The target was a plasmid stabilization system protein from Planctomycetota.

Target sequence: MKIHIKKSARKELMKLPDNILIKTFKTILSLSDNPYPGGFDKVEGKDNQLRLWIDKNYRILYGINSNKDRLDIVAIRHKSEKIYK

Starting antibody Fv, with heavy chain (HC) and light chain (LC) each numbered sequentially: VH: EVQLQESGPSLVKPSQTLSLTCSVTGDSITSQQWSWIRKFPGNKLEYMGYIDSSGDTYYHPSLKSRISITRDTSKNQHYLQLSSVTTEDTATYYCANNQGDYWGEGTLVTVSA VL: DIVLTQSPATLSVTPGDSVSLSCRASQSVLDYLHWYQQKSHESPRLLIKYTDSLESGIPSRFSGSGSGTDFTLSINSVETEDFGMYFCQQAYYWPMTFGGGTKLEIK

A model of the two together, with the target as the first chain:
Amino acid sequence: MKIHIKKSARKELMKLPDNILIKTFKTILSLSDNPYPGGFDKVEGKDNQLRLWIDKNYRILYGINSNKDRLDIVAIRHKSEKIYK
Amino acid sequence: EVQLQESGPSLVKPSQTLSLTCSVTGDSITSQQWSWIRKFPGNKLEYMGYIDSSGDTYYHPSLKSRISITRDTSKNQHYLQLSSVTTEDTATYYCANNQGDYWGEGTLVTVSA
Amino acid sequence: DIVLTQSPATLSVTPGDSVSLSCRASQSVLDYLHWYQQKSHESPRLLIKYTDSLESGIPSRFSGSGSGTDFTLSINSVETEDFGMYFCQQAYYWPMTFGGGTKLEIK
């Protein structure tokens, strides 16, 4: 699956602690092979938007395009941050 | 602090439906994913299924025809129903969050004529 | 379904010994491998997430290692409260699966 990281998500990546950044990239690669790992979640009120914990404190928000050939990385957020706005 | 407690009958007859309640305190059930896990005699654990924060459910393929996981957000409870039980469904049933850091105490359910 | 094979089935040790518990997956689960402890009459207790991330409140004598298909839980200098069952769990593929467990018992 092709990987597309939204511009805002790229900015968020650059602000992550080093250990979380490493886990995030590993998770993005794992999602490109399997976008539905055992702990994935659908986001209430958002079509085609999925969520997975990277760590106890961080979540990745992602989606699959309608052709199911591209993984879109939407955001990487601390659990205390608003996920959408 | 998040706490989980299972409740329901401890004895169920074969062919009946096993029904359990998980009561959650300290968090909203819409903020996490909630799971049912059972432990058979002999220490075998089975991940039966979970309900995600949007209310979608994911079931173990071997249970798919017999299992239902539901929730009531106003009561902050989620539920397990397992239909057409046999003695092989005898186990300790746990509710947990999908991340695995919160577990109920477990409830032993015996299926016996 | 991903089969997790834990070995040994039973490990008899004296307090103060250091031990390693093995978990082998039937195919790669990347680092999506978690470890639980369960003592008699208790619920499972999460020890380690994602192969090597120690949960809050778990003593530092516990550590995890491995990747892909081979994983190890290590306990440095076993204490009396450590005796019980240990389970690995994979969370990469649905259905999520558990290993058969290793019983850690006093010699």

Every structure described here, and every gain, loss or lack of change, was computed rather than measured.

## HC Q33R

Computed against the starting baseline, HC Q33R was strongly negative for binding. In CDR-H1, Gln33 had hydrogen-bonded to the backbone of target Gly39 and Phe40 and rested against Asp41. The mutant could not be placed reliably, so no new contacts were available to explain the loss.

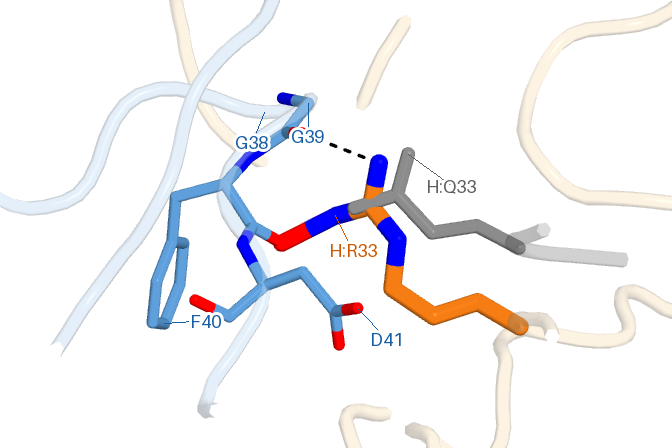
HC Q33R near target Gly38, Gly39, Phe40 and Asp41, with the old side chain gray, the new one orange and target residues blue. These views use one predicted model apiece and draw its polar contacts as dashes; a bond that most other predictions lack is treated as absent in the text.

## LC S53G and Y93F

LC S53G with Y93F left predicted affinity about where it was. Glycine gave up the CDR-L2 serine's hydrogen bond to target Lys23, and phenylalanine lost a glancing CDR-L3 contact with target Asn34, while LC Tyr32 picked up target Pro37. Both lost contacts seemed dispensable, and the baseline stayed unchanged.

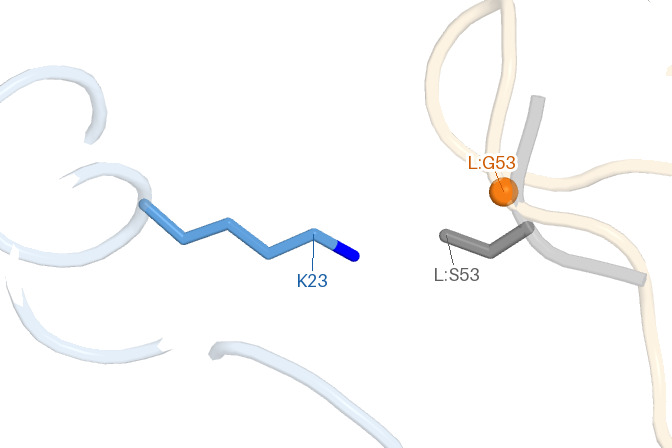
LC S53G beside target Lys23.

## HC Q33R and Q99Y

Introducing HC Q33R with Q99Y raised predicted binding, and the pair joined the baseline. Arg33 hydrogen-bonded to the backbone of target Gly38 and Phe40 and lay against Gly39. In CDR-H3, Gln99 had packed only against target Trp53, whereas Tyr99 spanned Trp53, Asp55 and Lys56 and bonded to the Lys56 backbone.

HC Ser31, Ser54 and Asn98 gained hydrogen bonds, while HC Tyr50 and Asp52 lost theirs. Since Q33R alone had fared badly, the tyrosine made the difference, perhaps because its broad ring steadied the pose. Whether the arginine now helped remained open.

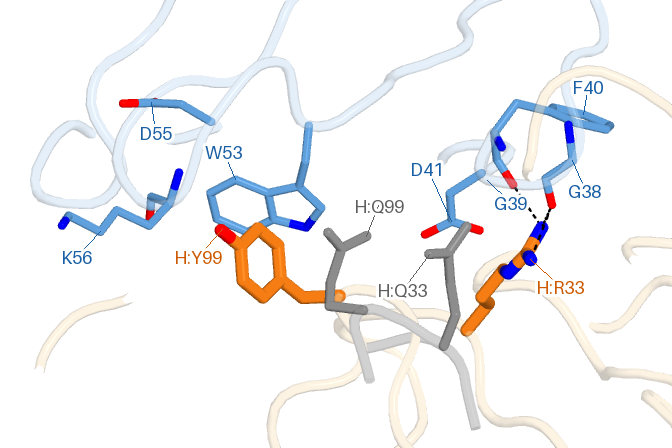
HC Q33R and Q99Y with target Gly38 to Asp41, Trp53, Asp55 and Lys56.

## HC D56N and LC Y92A

Relative to the baseline, HC D56N with LC Y92A was computed to be very unfavorable for binding. In CDR-H2, neutral Asn56 only brushed target Lys42, with which the aspartate had formed a salt bridge. In CDR-L3, Ala92 kept its main-chain bond to target Asn34 but lost the ring's packing there and the hydrogen bond to the target Ser30 backbone. Either loss could have mattered, and a new salt bridge from HC Arg33 to target Asp41 evidently did not compensate.

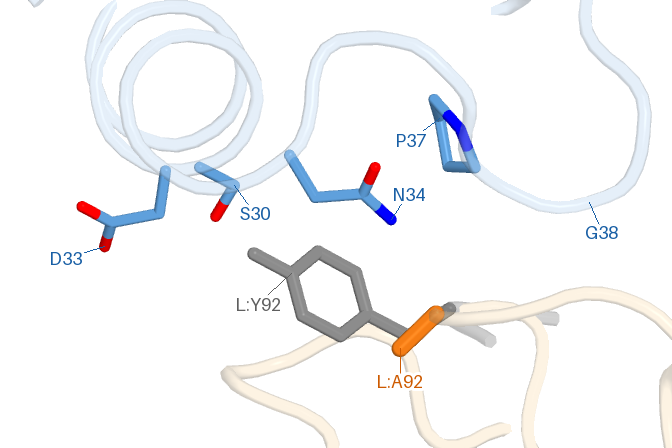
LC Y92A among target Ser30, Asp33, Asn34, Pro37 and Gly38.

## HC Y99S

HC Y99S sharply weakened predicted affinity. No dependable pose emerged, but serine was probably too short to cover target Trp53, Asp55 and Lys56 as tyrosine had. A hydroxyl without the ring was apparently not enough.

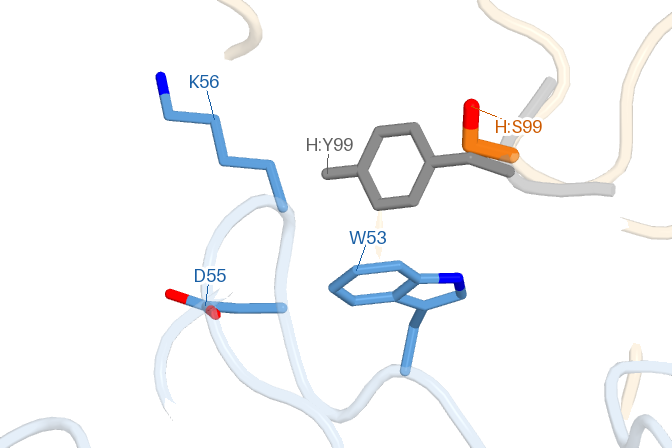
HC Y99S with target Trp53, Asp55 and Lys56.

## HC S53I

Introducing HC S53I greatly lowered modelled binding. This CDR-H2 serine had hydrogen-bonded to target Asp41 and Arg51, and its main chain also engaged Asp41. The mutant's placement was uncertain, but a branched hydrocarbon with no hydroxyl plausibly made a poor neighbor for those charged side chains.

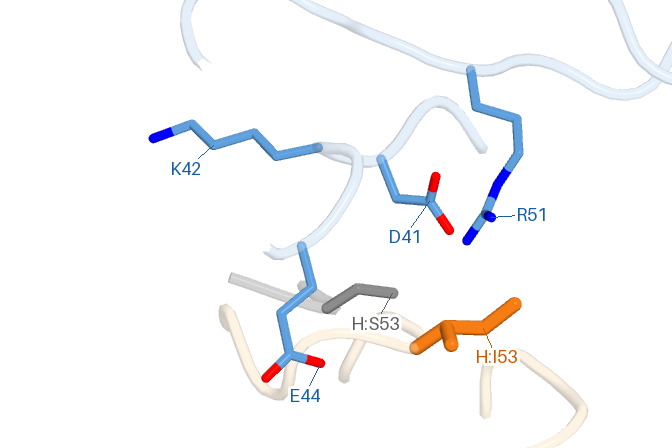
HC S53I near target Asp41, Lys42, Glu44 and Arg51.

## HC Y99L and LC L30S

The computed effect of HC Y99L with LC L30S was negative for binding. Leu99 held on to target Trp53 but let go of Asp55 and Lys56, and HC Asn98 lost its bond to the target Gly39 backbone. In CDR-L1, the new serine only grazed target Ser30, where leucine had packed. Both sites lost contact, so the cost could not be assigned to one.

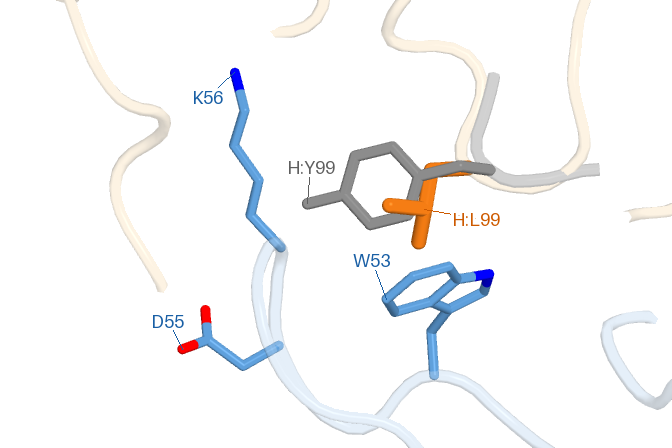
HC Y99L beside target Trp53, Asp55 and Lys56.

## HC R33Q and S54D

HC R33Q with S54D left predicted affinity much weaker. Gln33 resumed its original contacts and HC Tyr50 regained its hydrogen bond, but HC Ser31 and Asn98 lost theirs. HC Ser54 had packed against target Lys42 and paired with its backbone, whereas Asp54 sat against target Glu44. Repulsion between the carboxylates was a likely contributor, though it could not be separated from the reversion.

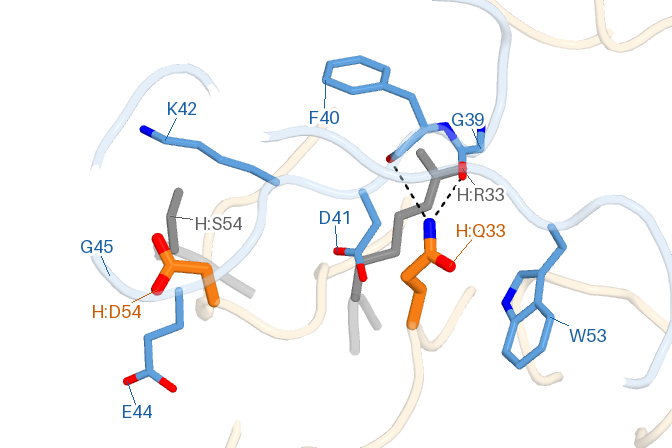
HC R33Q and S54D with target Gly39 to Lys42, Glu44, Gly45 and Trp53.

## HC Y99H

Introducing HC Y99H cut predicted binding severely, and the complex could not be modelled with confidence. The smaller, more polar imidazole may have been unable to replace tyrosine across target Trp53, Asp55 and Lys56.

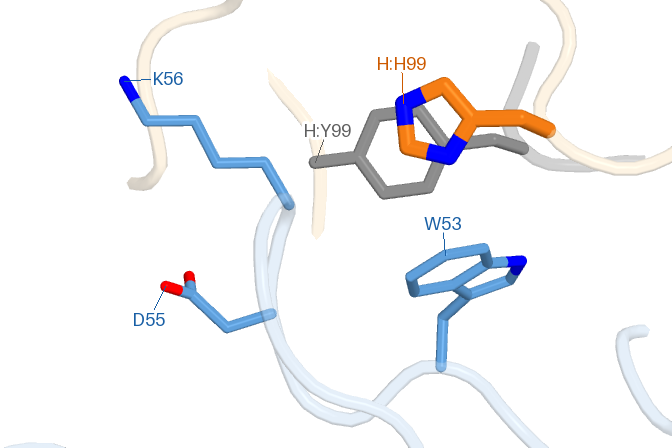
HC Y99H near target Trp53, Asp55 and Lys56.

## HC D52Y

Computed against the baseline, HC D52Y was positive for binding and was carried forward. In CDR-H2, Asp52 had leaned on target Lys42 while sitting close to the like charge of Asp41. Tyr52 lay across target Phe40, Asp41 and Lys42. HC Arg33 also gained contact with Asp41, while HC Tyr58 came off Phe40. The gain probably combined relief of repulsion with broader packing.

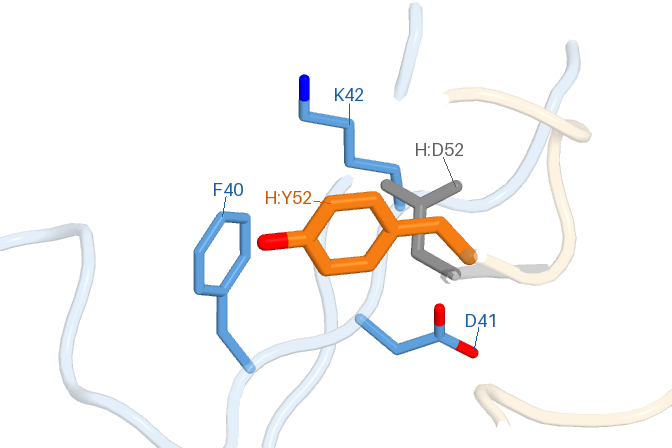
HC D52Y with target Phe40, Asp41 and Lys42.

## HC Y52V and LC Y92N

HC Y52V with LC Y92N greatly weakened expected affinity and gave no trustworthy pose. Valine presumably lacked the reach to cover target Phe40 through Lys42, and asparagine may not have replaced tyrosine at target Ser30 and Asn34. Their separate costs were unknown.

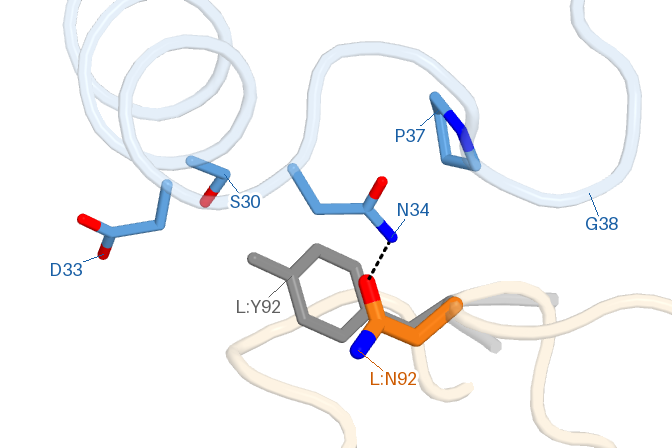
LC Y92N near target Ser30, Asp33, Asn34, Pro37 and Gly38.

## HC Y99H and LC D31E

Introducing HC Y99H with LC D31E lowered predicted binding by a wide margin. His99 kept its packing against target Lys56 but lost Trp53 and Asp55, and HC Asn98 lost its bond to target Gly39. In CDR-L1, the longer Glu31 formed a salt bridge with target Lys26, which aspartate had hardly reached. Any benefit from that bridge seemed too small to offset the histidine, which had already been damaging alone.

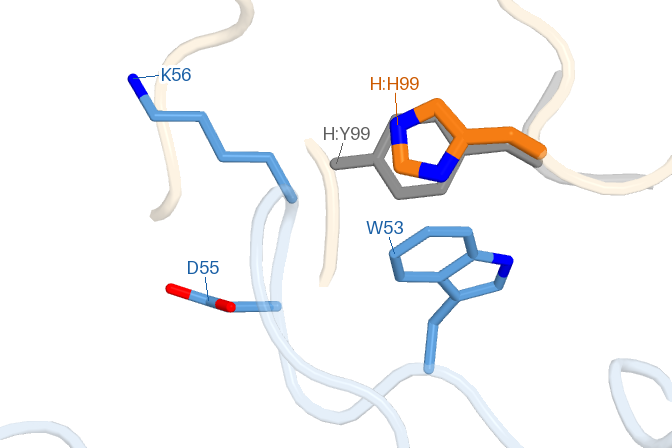
HC Y99H alongside target Trp53, Asp55 and Lys56.

## HC D56G and LC Y92N

Compared with the baseline, HC D56G with LC Y92N was computed as strongly negative for binding. The mutant's pose was unresolved, but glycine removed the carboxylate that had paired with target Lys42, and asparagine removed the ring that had rested on target Asn34. These positions had again suffered together, leaving unclear which mattered more.

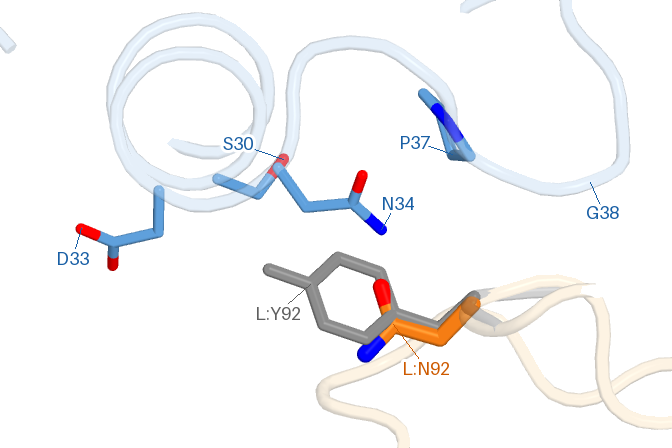
LC Y92N, laid onto the earlier design's pose, with target Ser30, Asp33, Asn34, Pro37 and Gly38.

## HC Q32A and LC M96E

HC Q32A with LC M96E left predicted affinity essentially unchanged, and neither was kept. In CDR-H1, Ala32 skimmed target Asp41 and Arg51 as glutamine had, and in CDR-L3, Glu96 took over methionine's packing against target Gly38. HC Ser53 added a main-chain bond to the target Lys42 backbone. The preserved contacts may explain why such different side chains were tolerated.

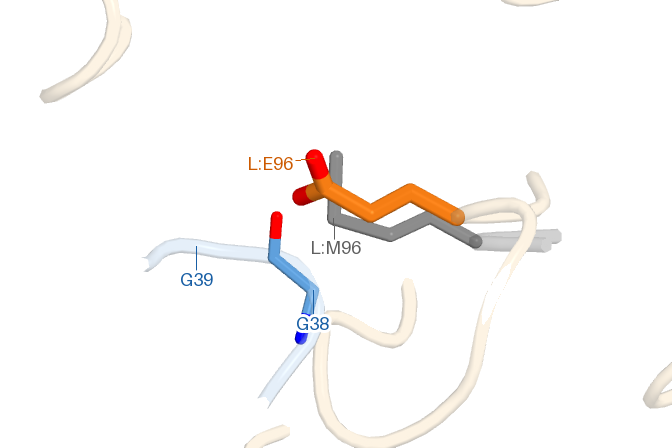
LC M96E beside target Gly38 and Gly39.

## HC Y99L

Introducing HC Y99L alone lowered modelled binding. Leucine packed against target Trp53 and Lys56 but missed Asp55, and LC Tyr92 lost its bond to the target Ser30 backbone. The penalty was milder than those seen with serine or histidine, suggesting that hydrophobic bulk did part of tyrosine's job.

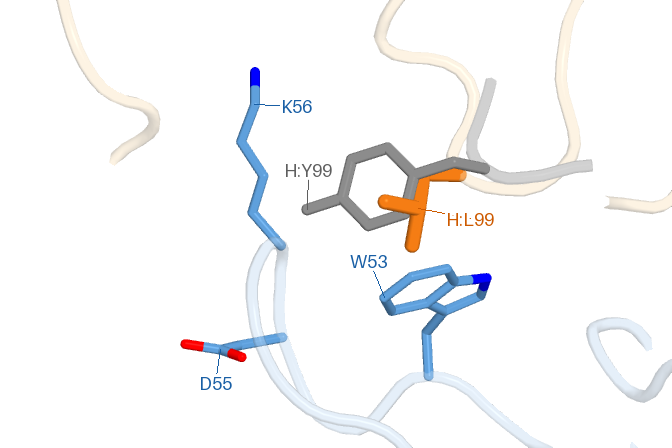
HC Y99L with target Trp53, Asp55 and Lys56.

## HC Q32H and Y58K

The computed effect of HC Q32H with Y58K was positive for binding, and this mutant became the baseline. His32 kept glutamine's faint contacts with target Asp41 and Arg51 and added an equally faint one with Trp53. Neither tyrosine nor lysine at CDR-H2 position 58 touched the target consistently, and LC Tyr92 lost its bond to target Ser30. The contacts did not explain the gain.

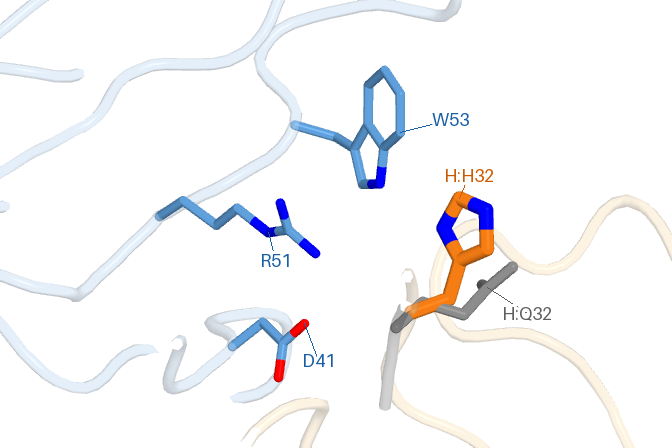
HC Q32H near target Asp41, Arg51 and Trp53.

## HC R33Y and LC Y92S

HC R33Y with LC Y92S sharply reduced predicted affinity. Tyr33 packed along target Gly39 to Asp41 and kept the bond to Gly38, but lost the hydrogen bonds to Phe40 and Asp41. Ser92 kept only its main-chain bond to target Asn34. LC Asp31 and Asp52 gained polar contacts with target Ser30 and Lys26 respectively, while HC Asn98 and LC Tyr32 lost hydrogen bonds. Either mutation could have driven the decline.

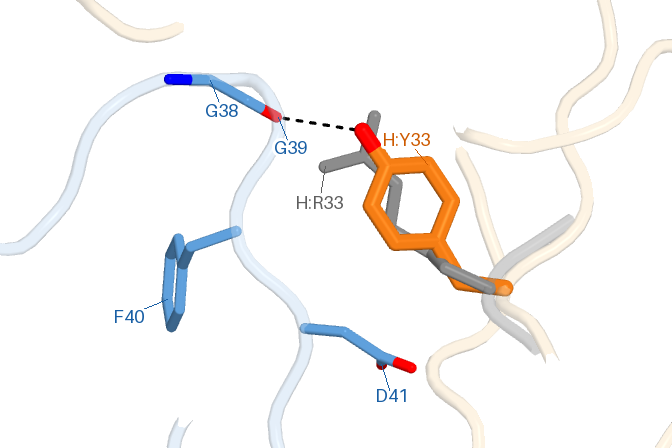
HC R33Y with target Gly38, Gly39, Phe40 and Asp41.

## HC S53N and Y99T

Introducing HC S53N with Y99T greatly lowered expected binding, and no convincing complex emerged. Asparagine may have been too large for serine's place by target Asp41 and Arg51, and threonine too small to span target Trp53, Asp55 and Lys56. Both readings agreed with the earlier single mutants.

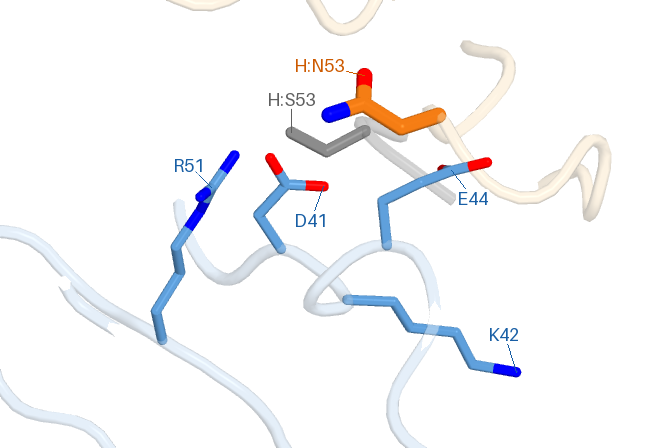
HC S53N beside target Asp41, Lys42, Glu44 and Arg51.

## The final design and what the target favored

The best design carried HC Q32H, Q33R, D52Y, Y58K and Q99Y, with the LC unchanged. Its predicted binding was far better than that of the starting Fv, although the modelled interface was only moderately confident.

Final sequence: VH: EVQLQESGPSLVKPSQTLSLTCSVTGDSITSHRWSWIRKFPGNKLEYMGYIYSSGDTKYHPSLKSRISITRDTSKNQHYLQLSSVTTEDTATYYCANNYGDYWGEGTLVTVSA VL: DIVLTQSPATLSVTPGDSVSLSCRASQSVLDYLHWYQQKSHESPRLLIKYTDSLESGIPSRFSGSGSGTDFTLSINSVETEDFGMYFCQQAYYWPMTFGGGTKLEIK

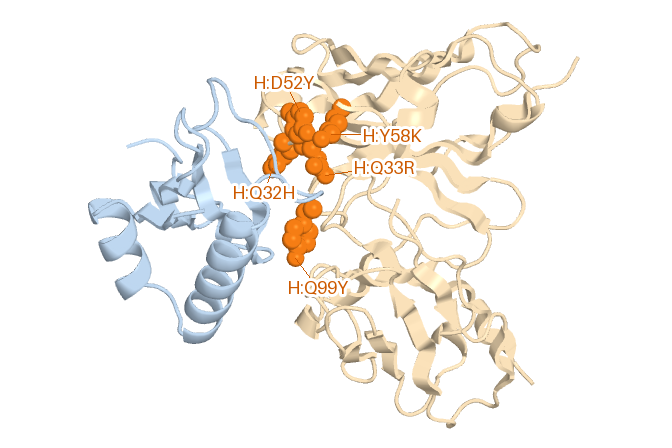
The whole final complex, with the target pale blue, the binder pale orange and side chains that differ from the start as orange spheres.

The predictions favored a binder that gripped the target's Gly38 to Lys42 loop with hydrogen bonds and set aromatic rings against that loop and the Trp53 patch. The clearest preferences were tyrosine at HC 99 to span target Trp53, Asp55 and Lys56, tyrosine over aspartate at HC 52 beside target Asp41, and a small, hydrogen-bonding serine at HC 53 for target Asp41 and Arg51.

Support for three other positions came only from paired mutations. These favored arginine at HC 33 to bond to the loop backbone, provided HC Tyr99 was present, aspartate at HC 56 to pair with target Lys42, and tyrosine at LC 92 against target Asn34. LC 53, 93 and 96 appeared more permissive, while HC His32 and Lys58 helped as a pair for no evident structural reason.

The predictions argued against shrinking the tyrosines at HC 52, HC 99 and LC 92, enlarging HC Ser53, removing the charge facing target Lys42, or placing a carboxylate beside target Asp41 or Glu44. New salt bridges elsewhere did not rescue mutants that had given up the main contacts.